# A minibinder against a response regulator receiver domain

The target is a response regulator receiver domain-containing protein from the Rhizobium/Agrobacterium group.

Target sequence: MSYNVLIVEDQPLIALNLEDAVTELGHHSVGIASNMYQALMLAENVDMAFVDVNLEDGPTGPIVGRTLAEADVAVLFMTSDPGALRGGVPGALGVMRKPVMDLELIEAIRYVADRRSGNQEVAAPKSLTQFDDKNIHAI

Starting binder sequence: HLSPEERERRAKEKIARVEPKIRARGEQWEAGYAPLNARRKRVEAKKRAGPTEETRREQEEFERELDAYIEEMSEKLSPLMKEVRAIRAEYP

A model of the two together, with the target as the first chain:
């Protein structure tokens, strides 16, 4: 299944590497947003989004990700500061700490795509902290 | 009956009215997020010096406050995103 993917990341080389991985797995990149305004402008017909906490307009990632998740976008955070999301973001799938190695990146994209397609039994990558399964695993 | 050029121009004009509202929501978010983030960093520093029951409670309080703030601000941002989508649907 090919999905429309939004990348919300202000560091160009990181964003391009993620876009290359998304495209290599057969998905379509709708674009790269470096701030909240750009993310909302690109958010039409988006199935999946990869969102950093710290963007060029400040730490707007959490509200961007929550707003996309409310609009039924499968959201995964990728950030150098996962502590900023310790309480979770309702509706988002989870968070991975950067740097994300190439193999983990491929696994993360496949995980998000499987979750988007309704597969609840797919295993998350080891470095991914799940949000919406926390009630089951918090004990 | 509108030309493609006229449709594009009208869409840009309507979106331009939404843009300052989106920017204001970003500024509002940052103003409320900054003190929460500063408090998080202080709690994390205390935990590095030795975690206690007090630091655990402080962390849980911060997490609840952040969750509530994210929800509050997302409720204010979502209508603006829907407005952009509606404009694009009207002027494809």

Every structure and every effect on binding described here is a computer prediction, not a measurement.

## Polar contacts along the two helices

The first candidate changes Arg40 to Tyr in the binder and, compared with the starting design, produces much looser predicted binding. Arg40, on helix 1, forms a salt bridge with the target's Asp81 and rests against its Gly83 and Ala84. Tyrosine still reaches those two small residues but has no positive charge to offer the aspartate. The lost charge pair is the likely cause, and the arginine stays.

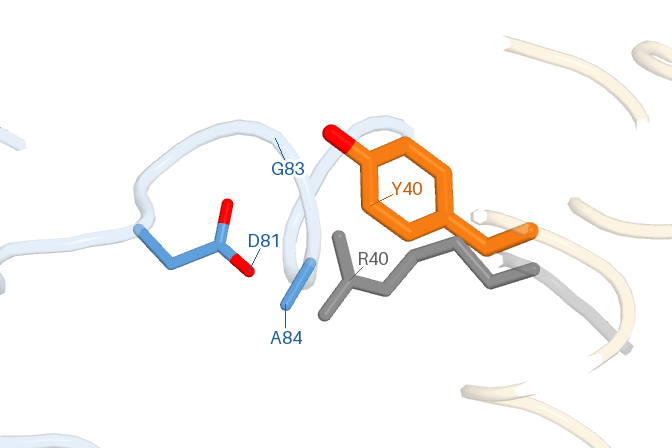
Binder Arg40 to Tyr, with the old side chain in gray, the new one in orange, and target Asp81, Gly83 and Ala84 in blue. Only one of the repeated predictions is pictured each time, with dashes for its possible hydrogen bonds; the text follows the consensus of the predictions, so the two can differ.

Upon changing Gln59 to Glu and Ser74 to Arg, both on binder helix 2, the complex is predicted to form far less readily. In the starting design, Gln59 lies against target Arg86, while Ser74 touches target Arg66 and hydrogen-bonds to Thr67 and Glu70. The candidate cannot be placed reliably on the target. A long, positive side chain at position 74 might disrupt those bonds and repel Arg66, but the two substitutions are not tested apart. Neither is kept.

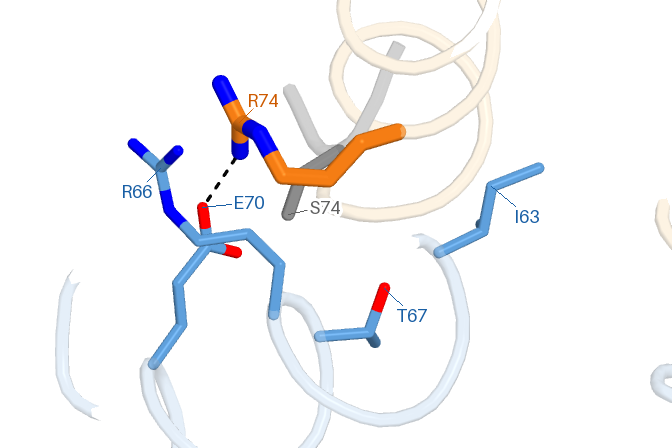
Binder Ser74 to Arg, with target Ile63, Arg66, Thr67 and Glu70.

Consider next Gln59 to Ile in the binder. It leaves predicted binding about the same. Isoleucine leans on target Arg86 as glutamine does, which suggests that this contact needs no amide group. Elsewhere, binder Glu63 gains a salt bridge with Arg86 and binder Ile22 reaches target Met36, while binder Arg40 loses touch with target Ala84. These shifts bring no net advantage, so the starting sequence remains the best design so far.

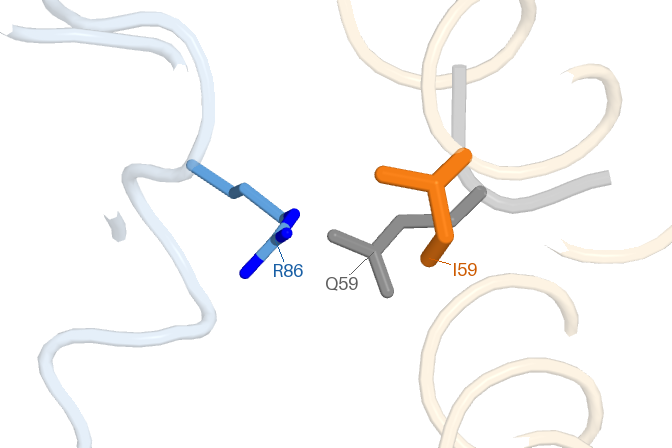
Binder Gln59 to Ile, beside target Arg86.

## The nonpolar surface and its borders

The pairing of Tyr33 to His with Met73 to Gln is worth a look, because it is predicted to impair binding severely. Binder Tyr33, on helix 1, lies against target Pro59, and binder Met73, on helix 2, against target Ile63. Both replacements keep these partners, but the hydrogen bond from binder Ser78 to target Glu70 disappears. Proline and isoleucine present hydrocarbon surfaces, which the more polar newcomers probably suit less well even while touching them. The pair is dropped.

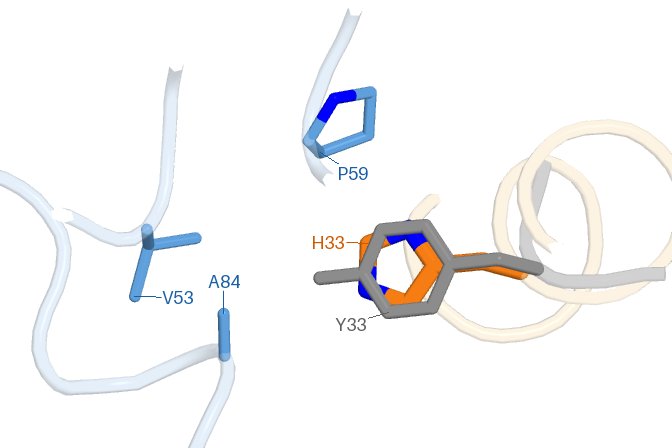
Binder Tyr33 to His, with target Val53, Pro59 and Ala84.

For the candidate with Asp67 to Tyr and Arg85 to Trp on binder helix 2, the modelled interface binds worse. Asp67 only grazes target Gly88, whereas tyrosine rests on target Ala84 and hydrogen-bonds to its backbone. Tryptophan preserves the bond from position 85 to the backbone of target Ala43 and spreads over Ala43, Glu44, Leu68 and Ala71.

The binder also shifts. Its Glu19 and Ile22 reach target Met41 and its Arg23 bonds to target Tyr37, but its Ile15 leaves Met41, and its Trp29 loses both a hydrogen bond to the backbone of target Pro59 and contact with Pro62. Added local contacts evidently do not guarantee a better overall fit, and neither substitution is retained.

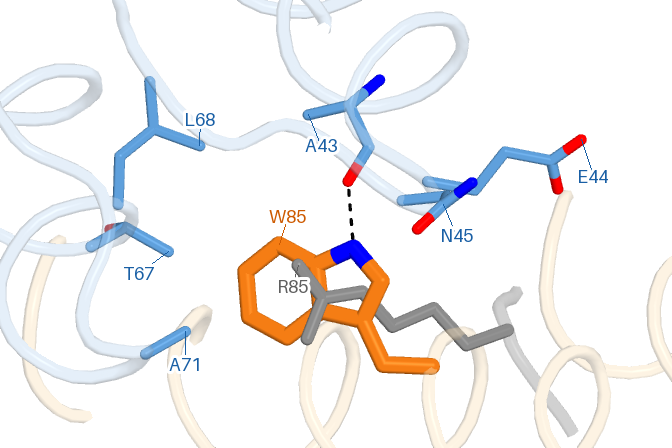
Binder Arg85 to Trp, with target residues including Ala43, Glu44, Leu68 and Ala71.

Changing Arg40 to Gly and Arg85 to Asn is predicted to render the binder far less sticky toward the target. The substitutions remove the side chains that pair with target Asp81 and bond to the backbone of target Ala43, and no dependable bound arrangement emerges. Glycine also tends to destabilize helices. The result agrees with the earlier loss of Arg40, although Asn85 may share the blame. Both arginines stay.

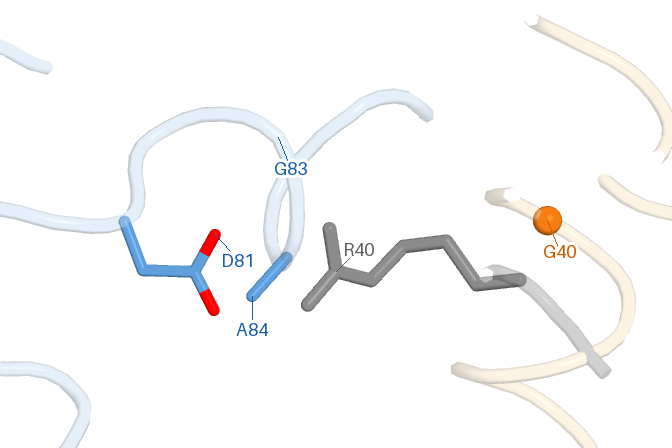
Binder Arg40 to Gly, with target Asp81, Gly83 and Ala84.

## Around target Met41 and Pro59

Substituting Ile15 to Tyr and Tyr33 to Met on binder helix 1 produces much looser predicted binding than the best design so far. Ile15 ordinarily touches target Met41, and Tyr33 covers target Pro59. The candidate's position is too uncertain to assign new contacts. Aromatic rings stack well on proline, so a flexible methionine may be a poor stand-in, though the larger residue at position 15 could also contribute. The candidate is set aside.

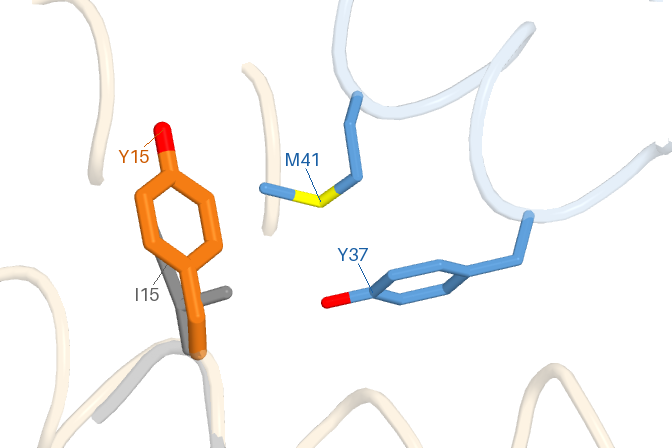
Binder Ile15 to Tyr, laid onto the earlier design's pose, with target Tyr37 and Met41.

Upon changing the binder's Tyr33 to Leu and Ile70 to Glu, the complex is expected to form far less readily. Ile70, on helix 2, lies along target Arg66. Glutamate might seem a natural partner for that arginine, but the prediction settles on no trustworthy complex. The candidate gives up both a hydrocarbon contact and the ring over target Pro59, and either loss could matter. Neither substitution is carried forward.

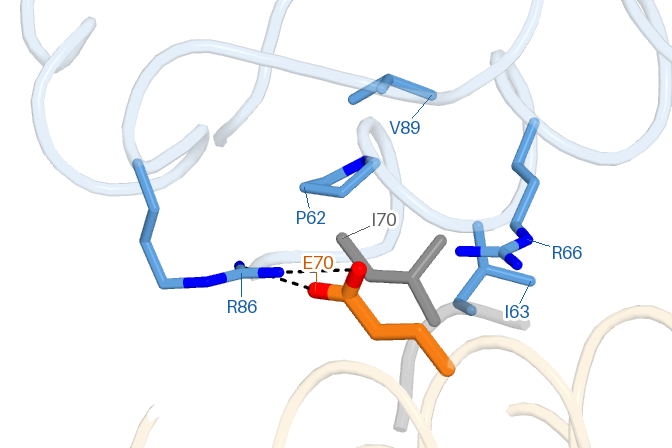
Binder Ile70 to Glu, with target Pro62, Ile63, Arg66, Arg86 and Val89.

Take now Glu30 to Phe together with Arg85 to Lys. The combination hurts predicted binding. On binder helix 1, phenylalanine touches target Pro59 as glutamate does, gaining no new partner. On helix 2, lysine keeps the positive charge but loses the bond to the backbone of target Ala43 and makes no lasting contact. Charge alone apparently does not reproduce arginine's contact, although the phenylalanine could equally account for the decline. The starting design stands.

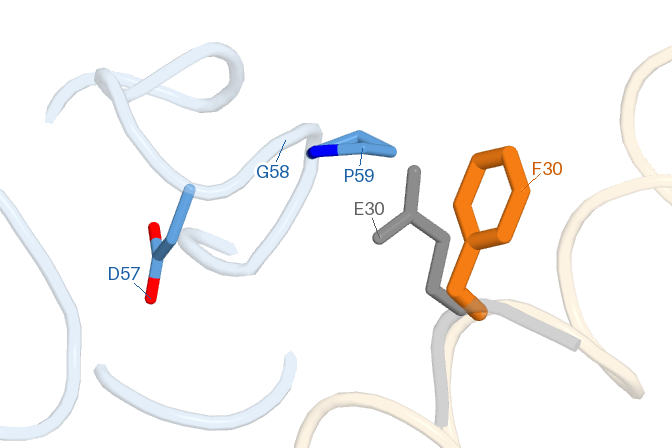
Binder Glu30 to Phe, with target Asp57, Gly58 and Pro59.

## The end of helix 2

The candidate with Glu19 to Ala and Met81 to Val deserves attention, because it greatly impairs computed binding. Binder position 19 still touches target Tyr37, and position 81 still touches target Leu40 and Thr67. However, binder Ser74 loses its hydrogen bond to Thr67 and binder Leu77 leaves target Ile63, while binder Glu63 gains a salt bridge with target Arg86. The shorter side chains plausibly fill the interface less well, and they are not adopted.

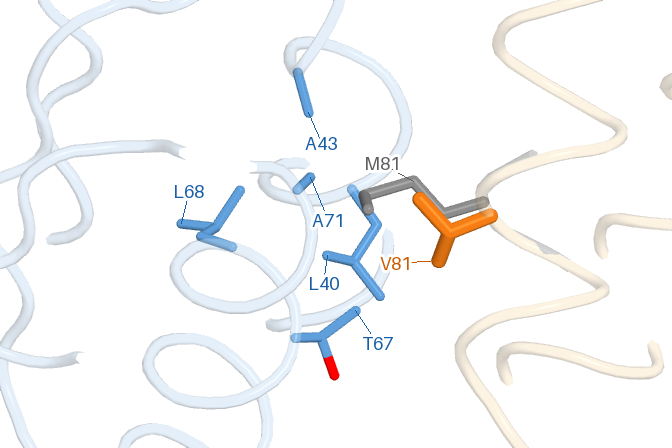
Binder Met81 to Val, with target Leu40, Ala43, Thr67, Leu68 and Ala71.

Changing Leu80 to Val and Arg88 to Glu renders the binder far less sticky in the prediction. Binder Arg88 hydrogen-bonds to the backbone of target Met41 and forms a salt bridge with Glu44, whereas Leu80 has no consistent target partner. The candidate has no reliable placement. Charge reversal is an obvious suspect, but valine favors helices less than leucine does and could disturb the binder itself. The pair is discarded.

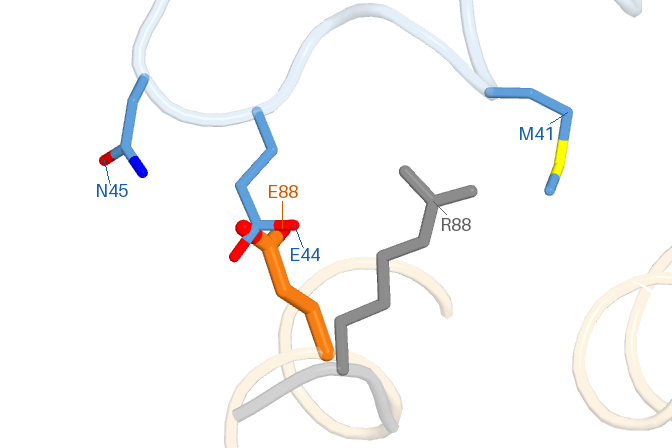
Binder Arg88 to Glu, laid onto the earlier design's pose, with target Met41, Glu44 and Asn45.

## The contact face of helix 1

For the candidate with Ile15 to Phe and Gly26 to Val, the interface is predicted to bind better. Binder Gly26 scarcely reaches target Met36, whereas valine sits against both Met36 and Tyr37. Phe15 makes no persistent contact, giving up isoleucine's hold on target Met41. Filling the space at position 26 is an attractive explanation, although no candidate isolates it.

The binder shifts as well. Its Glu19 and Ile22 gain Met41 and its Arg23 bonds to Tyr37, while Ile22 leaves Tyr37 and binder Trp29 loses its bond to target Pro59 and its contact with Pro62. Much the same rearrangement accompanies the unfavorable Tyr67 and Trp85 pair, so the shift alone is unlikely to explain the gain. This candidate becomes the best design so far, and Phe15 and Val26 are carried forward.

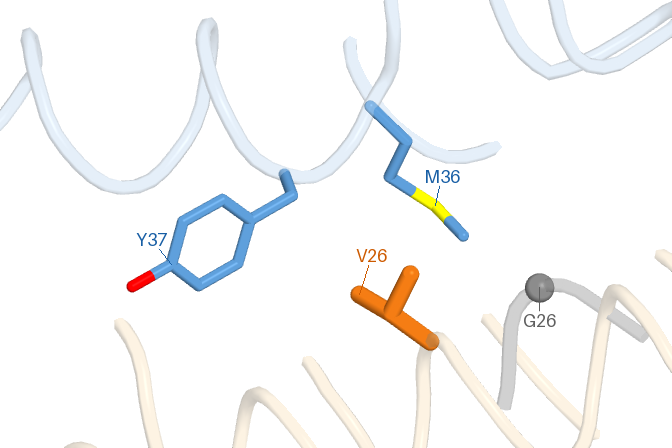
Binder Gly26 to Val, with target Met36 and Tyr37.

Substituting Tyr33 to Lys and Ile70 to Phe in this new binder produces much looser predicted binding. Beforehand, Tyr33 covers target Gly58 and Pro59, and Ile70 meets target Ile63. Afterward, the contacts cannot be assigned with confidence. Histidine, methionine, leucine and lysine at position 33 have now all fared badly. Each comes with a second substitution, but together they suggest that tyrosine's broad ring suits this target loop.

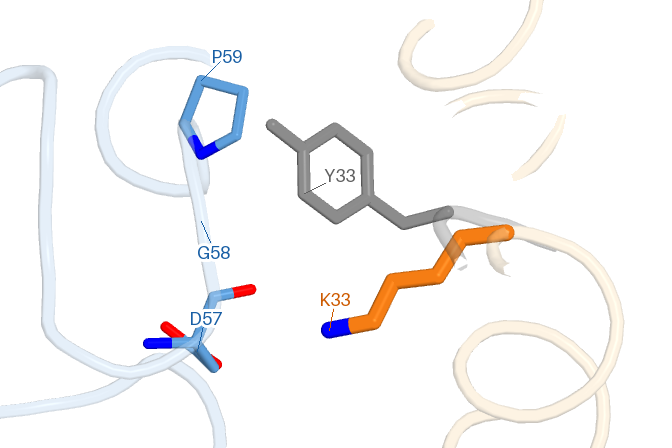
Binder Tyr33 to Lys, laid onto the earlier design's pose, with target Asp57, Gly58 and Pro59.

## From target Met36 to Glu44

Consider Met81 to Trp on binder helix 2. It makes little difference to predicted binding. Methionine already touches target Leu40, Ala43, Thr67 and Leu68, and tryptophan adds Glu44. In exchange, binder Ile22 loses Leu40, and binder Arg85 loses its bond to Ala43 and its contact with Glu44. The large ring seems to gain ground at its neighbors' expense, so methionine is retained.

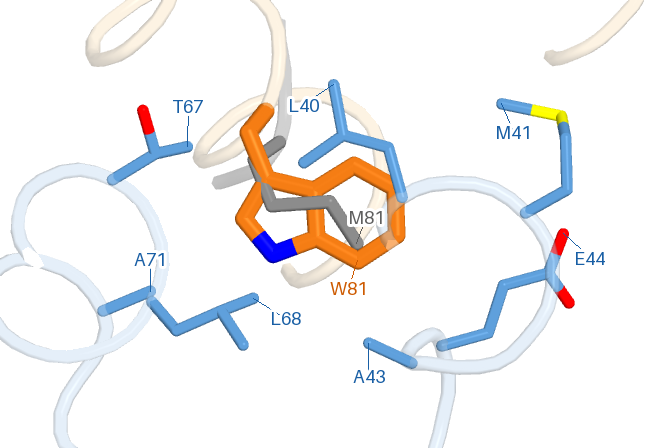
Binder Met81 to Trp, with target residues including Leu40, Ala43, Glu44, Thr67 and Leu68.

Val26 to Leu in the binder merits a look, because it sharply impairs predicted binding. Valine fits against target Met36 and Tyr37, but with leucine the binder finds no well-defined position. Both side chains are hydrophobic, so this single substitution points to size and shape: the space probably accepts a short, branched group but not leucine's longer reach. Valine stays.

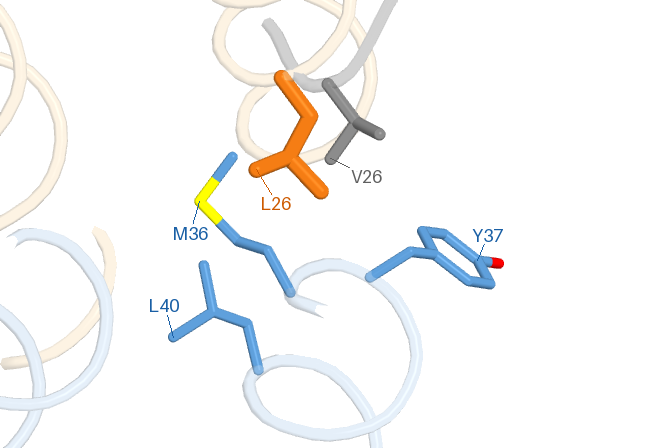
Binder Val26 to Leu, with target Met36, Tyr37 and Leu40.

Changing Arg88 to Glu, this time alone, is predicted to render the binder stickier toward the target. In the best design so far, Arg88 touches target Glu44 and Asn45 and forms a salt bridge with Glu44. Glutamate instead puts a negative charge beside Glu44, so the local chemistry does not explain the gain.

The benefit may lie elsewhere. Binder Lys14 takes over the salt bridge with Glu44, binder Phe15 settles on target Met41, and binder Ile22 regains target Tyr37. These may outweigh the loss of the bond from binder Arg23 to Tyr37 and of the contacts of binder Met73 and Leu77 with target Ile63 and Met36, respectively. The earlier poor result with Glu88 could reflect either the accompanying Val80 or the absence of Phe15 and Val26. Here the substitution is kept.

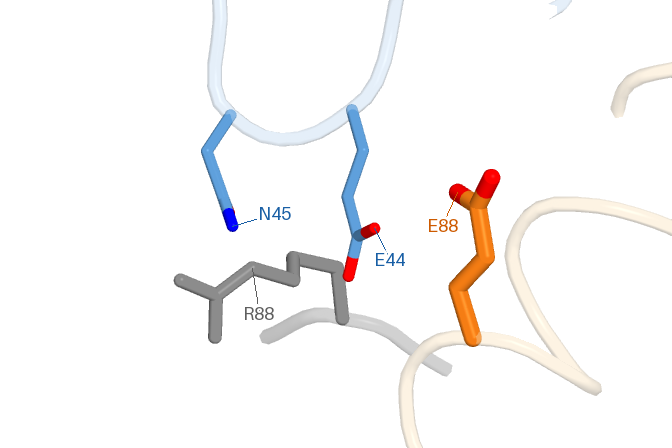
Binder Arg88 to Glu, with target Glu44 and Asn45.

## The interface as a whole

The best design overall combines Ile15 to Phe, Gly26 to Val and Arg88 to Glu. It is predicted to bind far better than the starting design, and its interface is modelled with confidence.

Final binder sequence: HLSPEERERRAKEKFARVEPKIRARVEQWEAGYAPLNARRKRVEAKKRAGPTEETRREQEEFERELDAYIEEMSEKLSPLMKEVRAIEAEYP

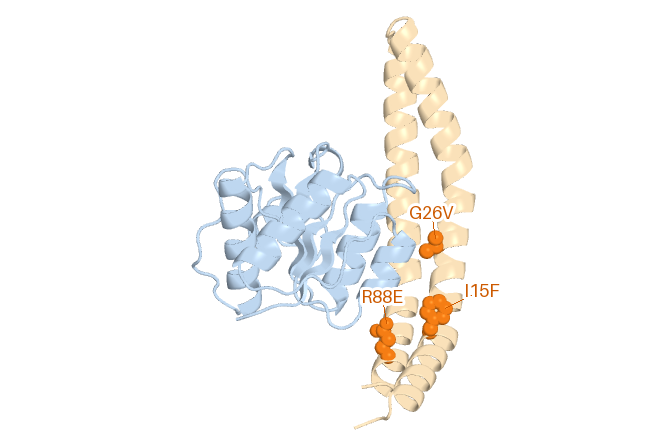
The whole final complex, with the target in pale blue, the binder in pale orange, and the side chains that differ from the start as orange spheres.

The predictions favor a binder that covers the target's nonpolar helical surface with closely fitted side chains. On helix 1, Phe15, Ile22 and a compact Val26 cover target Met36, Tyr37, Leu40 and Met41, while the aromatic Trp29 and Tyr33 lie over the loop around target Pro59. On helix 2, the hydrophobic Ile70, Leu77 and Met81 meet target Ile63, Leu40 and Thr67. Position 81 tolerates tryptophan without benefit, as position 59 does isoleucine.

Around this center, the favored design has polar partners: binder Lys14 for target Glu44, Glu19 for target Tyr37, Glu71 for target Arg66, and Ser78 for target Glu70. Glutamate is favored at position 88 in a setting where Lys14 pairs with Glu44. Arg40 is much preferred to tyrosine in the starting design, although it is not among the final contacts.

The predictions argue against lengthening Val26 to leucine. Less directly, because the evidence comes from paired substitutions, they also argue against replacing Tyr33, making positions 70 or 73 polar, putting arginine at 74, or shortening the side chains at 19 and 81.